# Substitutions in a minibinder against an FeS-binding protein

An exposed strand edge poses a double chemical problem: its backbone needs hydrogen-bond partners, while the oily side chains nearby need shelter from water. The site on this FeS-binding protein from an Omnitrophica bacterium is such an edge, flanked by a helix and loops. All structures and binding outcomes here come from computation, not experiment.

Target sequence: MKLKVELTFPGQLKDEPIIYHIGQKYNIIPNIIEASFSTKTGWALLVLEGEQAEIDKALEFVRNKNIGINVVGNV

Starting minibinder, 89 residues: SNSLPYVILEGLTPSEGRTIFVNLQLLYIRNYLKRQGVNPDDYEEFAKAFENLFEARAEELGVDLDDYDELEKFLEKFPEPGFRVEIRR

Folding the sequences together gives this model.
Amino acid sequence: MKLKVELTFPGQLKDEPIIYHIGQKYNIIPNIIEASFSTKTGWALLVLEGEQAEIDKALEFVRNKNIGINVVGNV
Amino acid sequence: SNSLPYVILEGLTPSEGRTIFVNLQLLYIRNYLKRQGVNPDDYEEFAKAFENLFEARAEELGVDLDDYDELEKFLEKFPEPGFRVEIRR
Repeated sequence: MKLKVELTFPGQLKDEPIIYHIGQKYNIIPNIIEASFSTKTGWALLVLEGEQAEIDKALEFVRNKNIGINVVGNV
Repeated sequence: SNSLPYVILEGLTPSEGRTIFVNLQLLYIRNYLKRQGVNPDDYEEFAKAFENLFEARAEELGVDLDDYDELEKFLEKFPEPGFRVEIRR
């Protein structure tokens, strides 16, 4: 499946490759559509490709990092 | 039709911008390899090799990585376009 999500990173996480890590830790492909990084915050619009269970695990990992998640919808 | 992902880097030091760009390029390459059935196992080793190549290529071409205009032009060409990048001060 393909799930479009919007992530909002606190500034201290902008240098951490969080999006890369979820693609490594879980069997998903996190496609970046758009992103914006600044000193205070980071923002990314992604399409997550993979099985629902793997996407759910990835989103749980992201949530546990205090990253904001807005699910836009299925693609 | 696929346009390159669009990325804005705003108010960052050149070092911060380079770090974020390298991380994004590693993601692009990993996604590409994964779609081809190849799964790189160790991003740290891959990231270090990519960073070394990035810096060596910049040195070879005489790019001042602390000059935002030069960095922006370099990021759009190196190693090949993976992202469209806009740097804002």

The binder's first strand pairs with target I33 to F37, and its first helix reaches across to target Y20. Each mutant is made from, and compared with, the template, meaning the best design so far.

## 1. N31→F

Binder N31, in the first helix, touches target I29 and hydrogen-bonds to the backbone of target P30. Any binding penalty from N31→F?

Result: Yes, a large predicted penalty. No reliable binding mode emerges, perhaps because a bulky, wholly nonpolar ring fits poorly here.

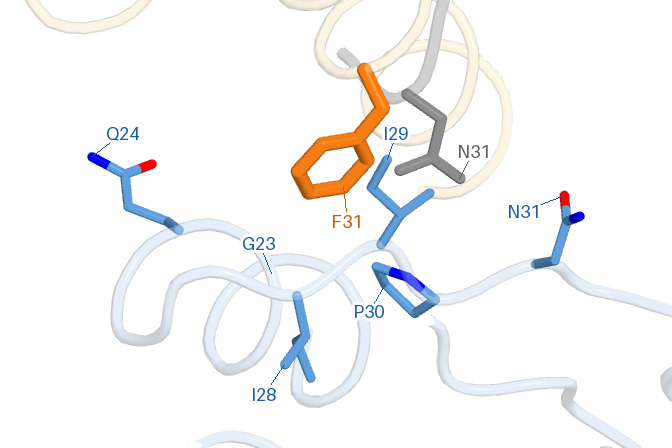
Binder N31→F near target I29 and P30, with the old side chain gray, the new one orange and target residues blue. In every panel, a dashed line is a polar contact in that particular model; only those that persist from model to model count as bonds in the text.

## 2. G11→P

Binder G11, in the loop after the first strand, hydrogen-bonds through its backbone to target T39. Say we introduce G11→P: gain, loss, or no real change?

Result: A large predicted loss. The binder's placement becomes uncertain. The loop may need a backbone shape that glycine adopts easily.

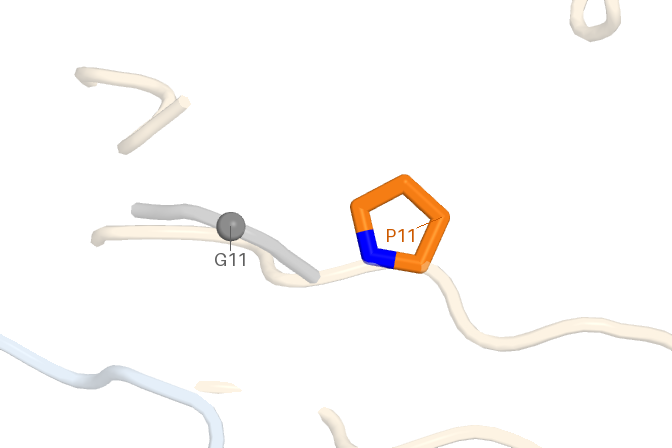
Binder G11→P laid onto the template's pose, with no target residue close enough to draw.

## 3. G11→L

The template retains G11 and its backbone bond to target T39. What is the expected outcome of G11→L?

Result: Binding is likely much impaired. No dependable complex forms in the model. Since leucine keeps the backbone NH that proline lacks, the shared problem is probably the loss of glycine's flexibility.

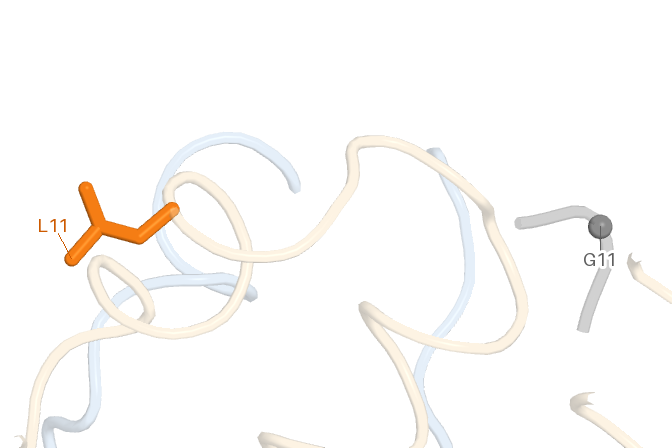
Binder G11→L laid onto the template's pose, with no target residue within drawing range.

## 4. L24→D

Binder L24, in the first helix, rests against target F37. Should L24→D be avoided?

Result: Yes, predicted binding drops sharply. The model finds no convincing arrangement, plausibly because a polar group must shed water to sit against this aromatic ring.

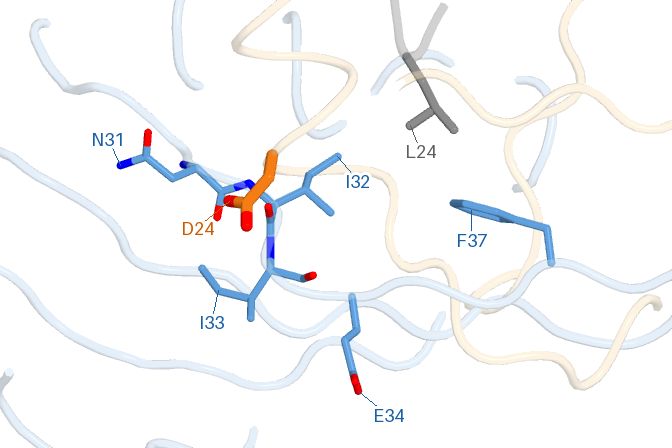
Binder L24→D laid onto the template's pose, near target I32 and F37.

## 5. E16→D

Binder E16, in the first helix, forms a salt bridge with target K14 and lies near the like-charged target D15. If I introduce E16→D, does binding go down?

Result: Yes, it is predicted to drop steeply. The complex is no longer well defined. The charge is unchanged, so aspartate's shorter reach or weaker helix preference may be responsible.

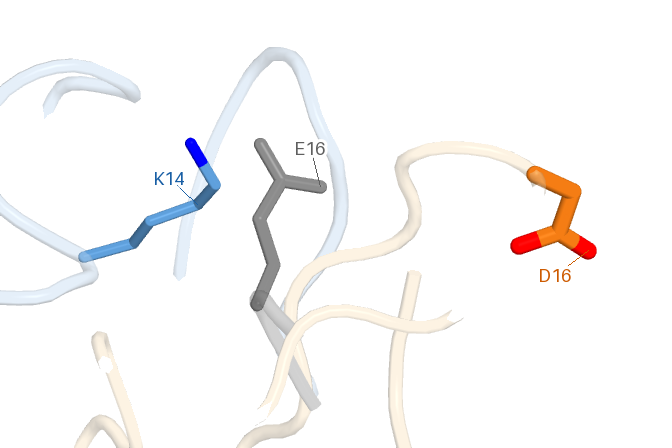
Binder E16→D laid onto the template's pose, near target K14.

## 6. L24→Q

Binder L24 still meets target F37. Any binding penalty from L24→Q?

Result: Yes, a large computed penalty. Docking is again uncertain. Neutral glutamine fails as aspartate does, suggesting that this position needs a hydrophobic side chain.

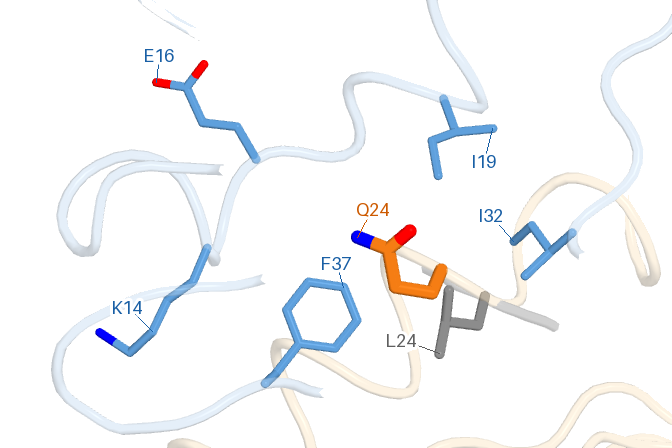
Binder L24→Q near target I19, I32 and F37.

## 7. L12→H

Binder loop residue L12 nestles against target K14, F37 and S38. Say we make L12→H: gain, loss, or no real change?

Result: A large predicted loss. No trustworthy placement remains. A flat, polar ring may match this niche less well than branched leucine.

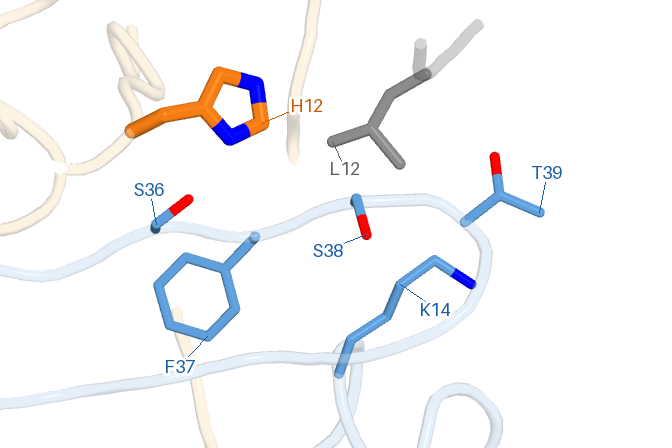
Binder L12→H laid onto the template's pose, near target K14, F37 and S38.

## 8. N23→L

Binder N23, in the first helix, hydrogen-bonds to the backbone of target D15 and touches target P17. How is N23→L expected to compare with the template?

Result: Likely comparable, and the template stays. Leucine keeps the proline contact without the hydrogen bond, while binder L12 and I20 lose some packing. Nonpolar contact with proline may offset these losses.

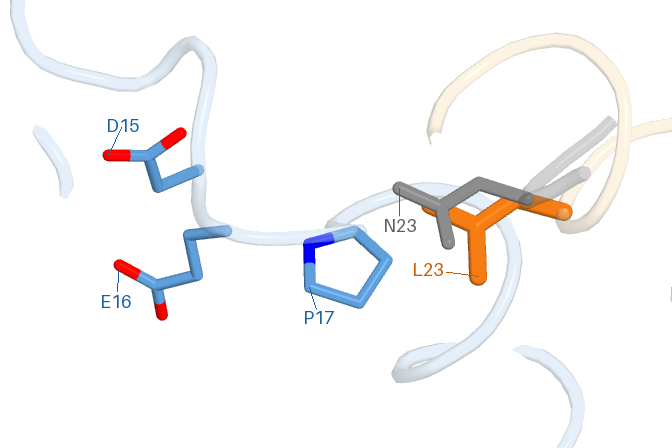
Binder N23→L near target D15, E16 and P17.

## 9. E10→F

Binder E10 ends the first strand, pairing backbone to backbone with target F37. Should E10→F be avoided?

Result: Yes, modelled binding falls greatly. The binder cannot be placed reliably. Phenylalanine could make the same backbone bond, so the contacts do not explain this.

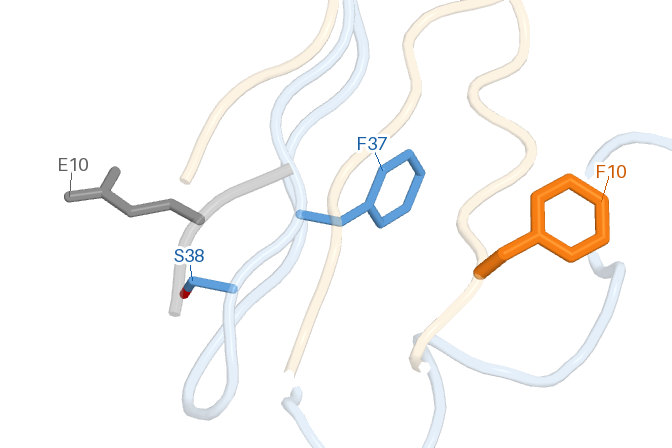
Binder E10→F laid onto the template's pose, near target F37 and S38.

## 10. N31→H

Binder N31 still contacts target I29 and the backbone of target P30. If I introduce N31→H, does binding go down?

Result: No, it is predicted to hold steady, and the template stays. Histidine makes no lasting target contact. Binder Y28 and P40 gain hydrogen bonds to target I32 and Y20, while binder E16 loses its salt bridge. Asparagine's contacts thus seem replaceable, and histidine may be tolerated because it is smaller and more polar than phenylalanine.

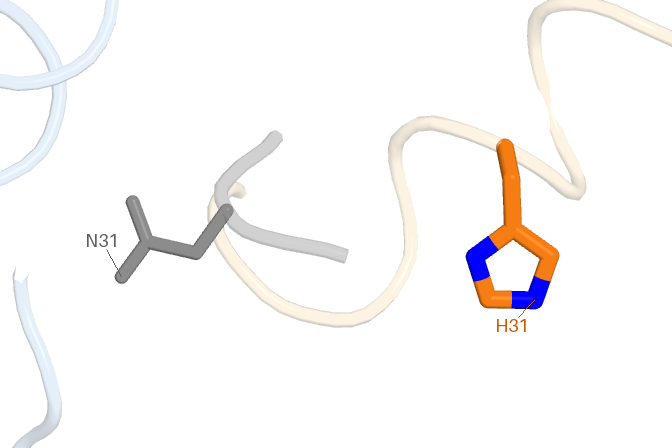
Binder N31→H with the template laid onto the new pose and no target residue close enough to draw.

## 11. Y6→R

Binder Y6, in the first strand, pairs with the backbone of target I33 and A35. Any binding penalty from Y6→R?

Result: None; it is a predicted bonus, and this mutant becomes the template. Arginine keeps the bond to target A35 and adds a salt bridge with target E34, while binder P5 gains contact with target I33. The charge pairing probably helps.

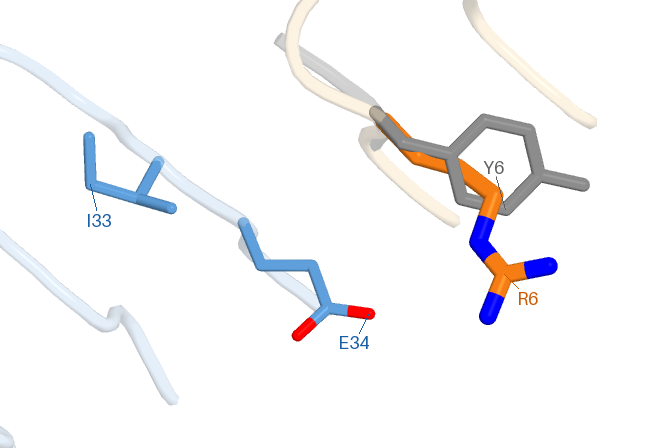
Binder Y6→R near target I33 and E34.

## 12. V7→I

In this template, binder strand residue V7 leans on target F37. Say we introduce V7→I: gain, loss, or no real change?

Result: A predicted loss. Isoleucine leaves that ring and only grazes target I32 and A35, suggesting that its extra carbon disturbs the fit.

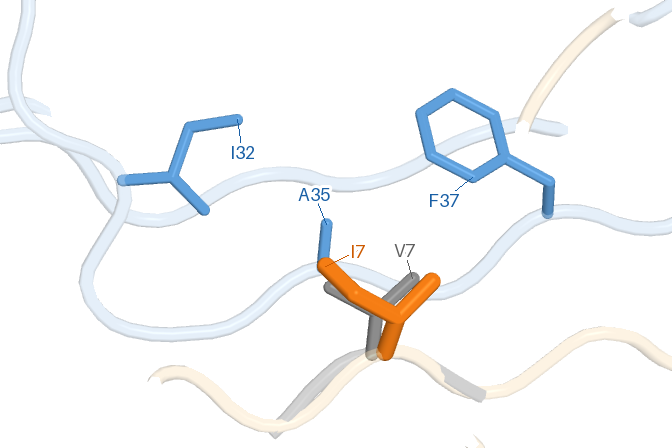
Binder V7→I near target I32, A35 and F37.

## 13. T19→E

Binder T19, in the first helix, just brushes target D15. What outcome is expected from T19→E?

Result: Binding is likely impaired. Glutamate finds no stable partner, and binder N23 loses its bond to the backbone of target D15. Repulsion from that aspartate is a plausible cause.

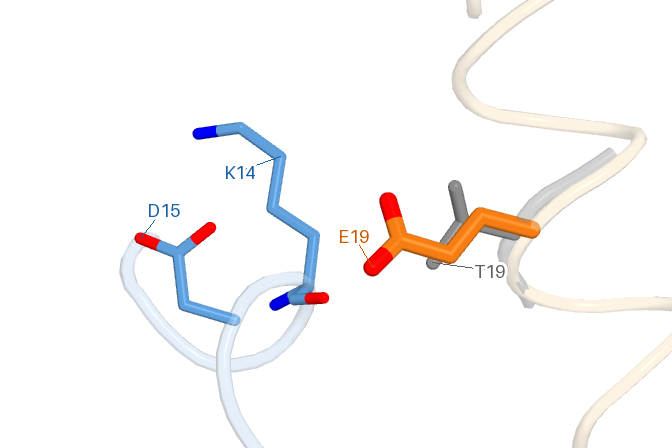
Binder T19→E near target K14 and D15.

## 14. L12→M

Binder L12 now touches target K14, F37, S38 and T39 from its loop. Should L12→M be avoided?

Result: Yes, predicted binding drops sharply. No clear docking geometry survives. With both methionine and histidine failing, leucine's shape appears to matter beyond its hydrophobicity.

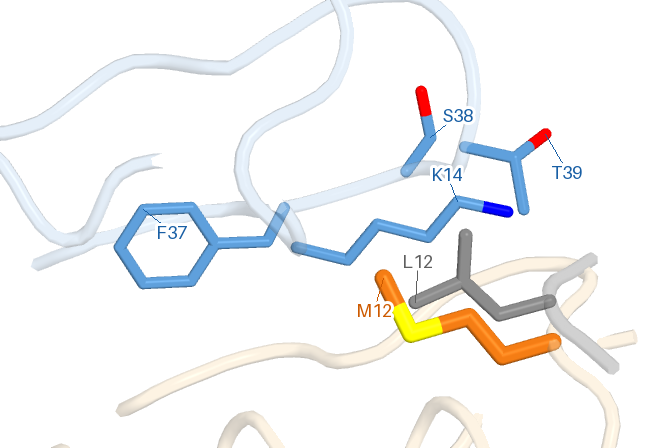
Binder L12→M near target K14, F37, S38 and T39.

## 15. L27→Y

Binder L27, in the first helix, sits against target I19, Y20, P30 and I32. If I introduce L27→Y, does binding go down?

Result: No, it is predicted to go up, and this mutant becomes the template. The binder shifts, and tyrosine trades target I32 for G23. Binder Y28 now touches target I32 and bonds to its backbone, while binder L26 reaches target P17. The salt bridges of binder R6 and E16 disappear, so the new fit apparently outweighs them.

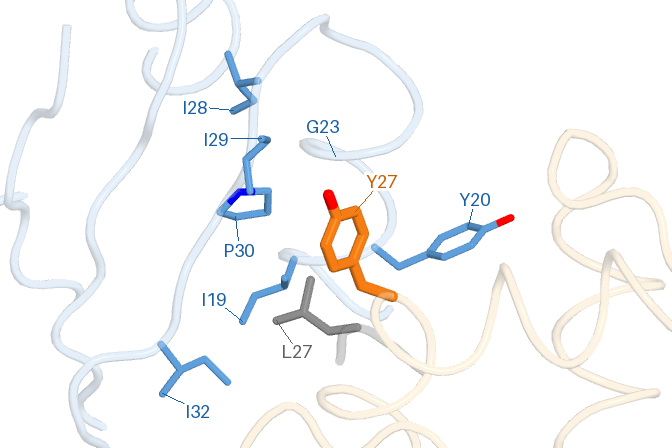
Binder L27→Y near target I19, Y20, G23 and P30.

## 16. F46→V

Binder F46, in the second helix, now lies against target Y20. Any binding penalty from F46→V?

Result: None; it is a computed bonus, and this mutant becomes the template. Valine scarcely reaches target Y20, but the backbone of binder Y43 gains a hydrogen bond to it, and binder N23 gains one to the backbone of target K14. Less bulk may let the neighbours settle closer.

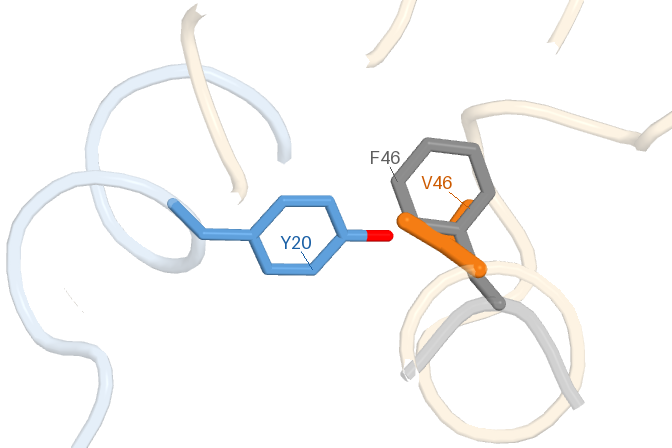
Binder F46→V near target Y20.

## 17. E10→L

Binder E10 still pairs with the backbone of target F37. Say we make E10→L: gain, loss, or no real change?

Result: A large predicted loss. The pairing survives, but binder N23 and Y28 lose bonds to the backbone of target K14 and P30, respectively. Both hydrophobic replacements fail, hinting at a need for polarity or charge that the local contacts do not explain.

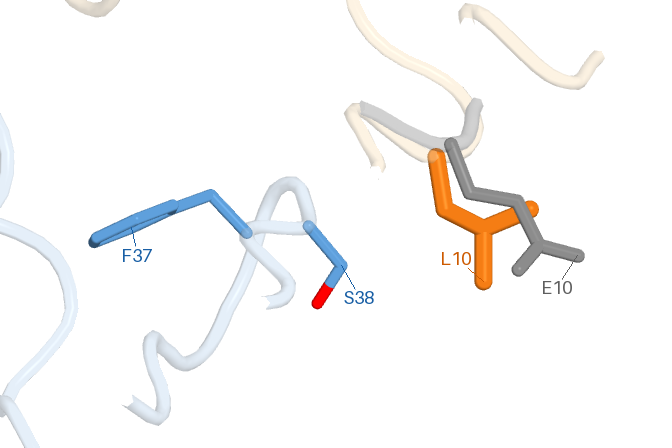
Binder E10→L near target F37 and S38.

## The resulting design

The best design carries Y6→R, L27→Y and F46→V, and is predicted to bind far better than the start.

Final sequence: SNSLPRVILEGLTPSEGRTIFVNLQLYYIRNYLKRQGVNPDDYEEVAKAFENLFEARAEELGVDLDDYDELEKFLEKFPEPGFRVEIRR

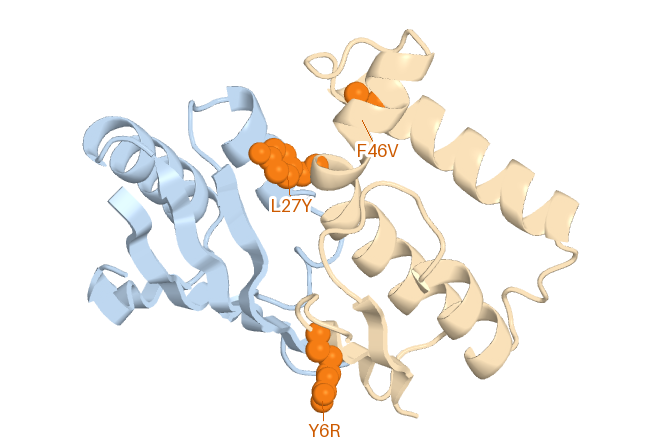
The whole final complex, with the target pale blue, the binder pale orange and the side chains from Y6→R, L27→Y and F46→V as orange spheres.

## What does this target want from a binder?

The predictions favor a binder strand, positions 6 to 10, paired with the backbone of target A35 and F37, with binder V7, L9, L12, I20 and L24 gathered around the target F37 ring. Arginine is preferred to tyrosine at binder position 6, although its salt bridge does not persist.

Toward the target's helix, they favor tyrosine at binder position 27 and, alongside it, the smaller valine at 46. Binder L26, Y27 and Y43 cover target Y20, while binder N23 and Y28 hydrogen-bond to the target's backbone. Leucine at 23 and histidine at 31 are tolerated in the starting binder.

On the binder, the predictions argue against polar residues at 24, hydrophobic ones at 10, phenylalanine at 31, an acid at 19 and replacing G11. Even the conservative V7→I, L12→M and E16→D lower predicted binding, so exact shape appears to count as much as chemical class.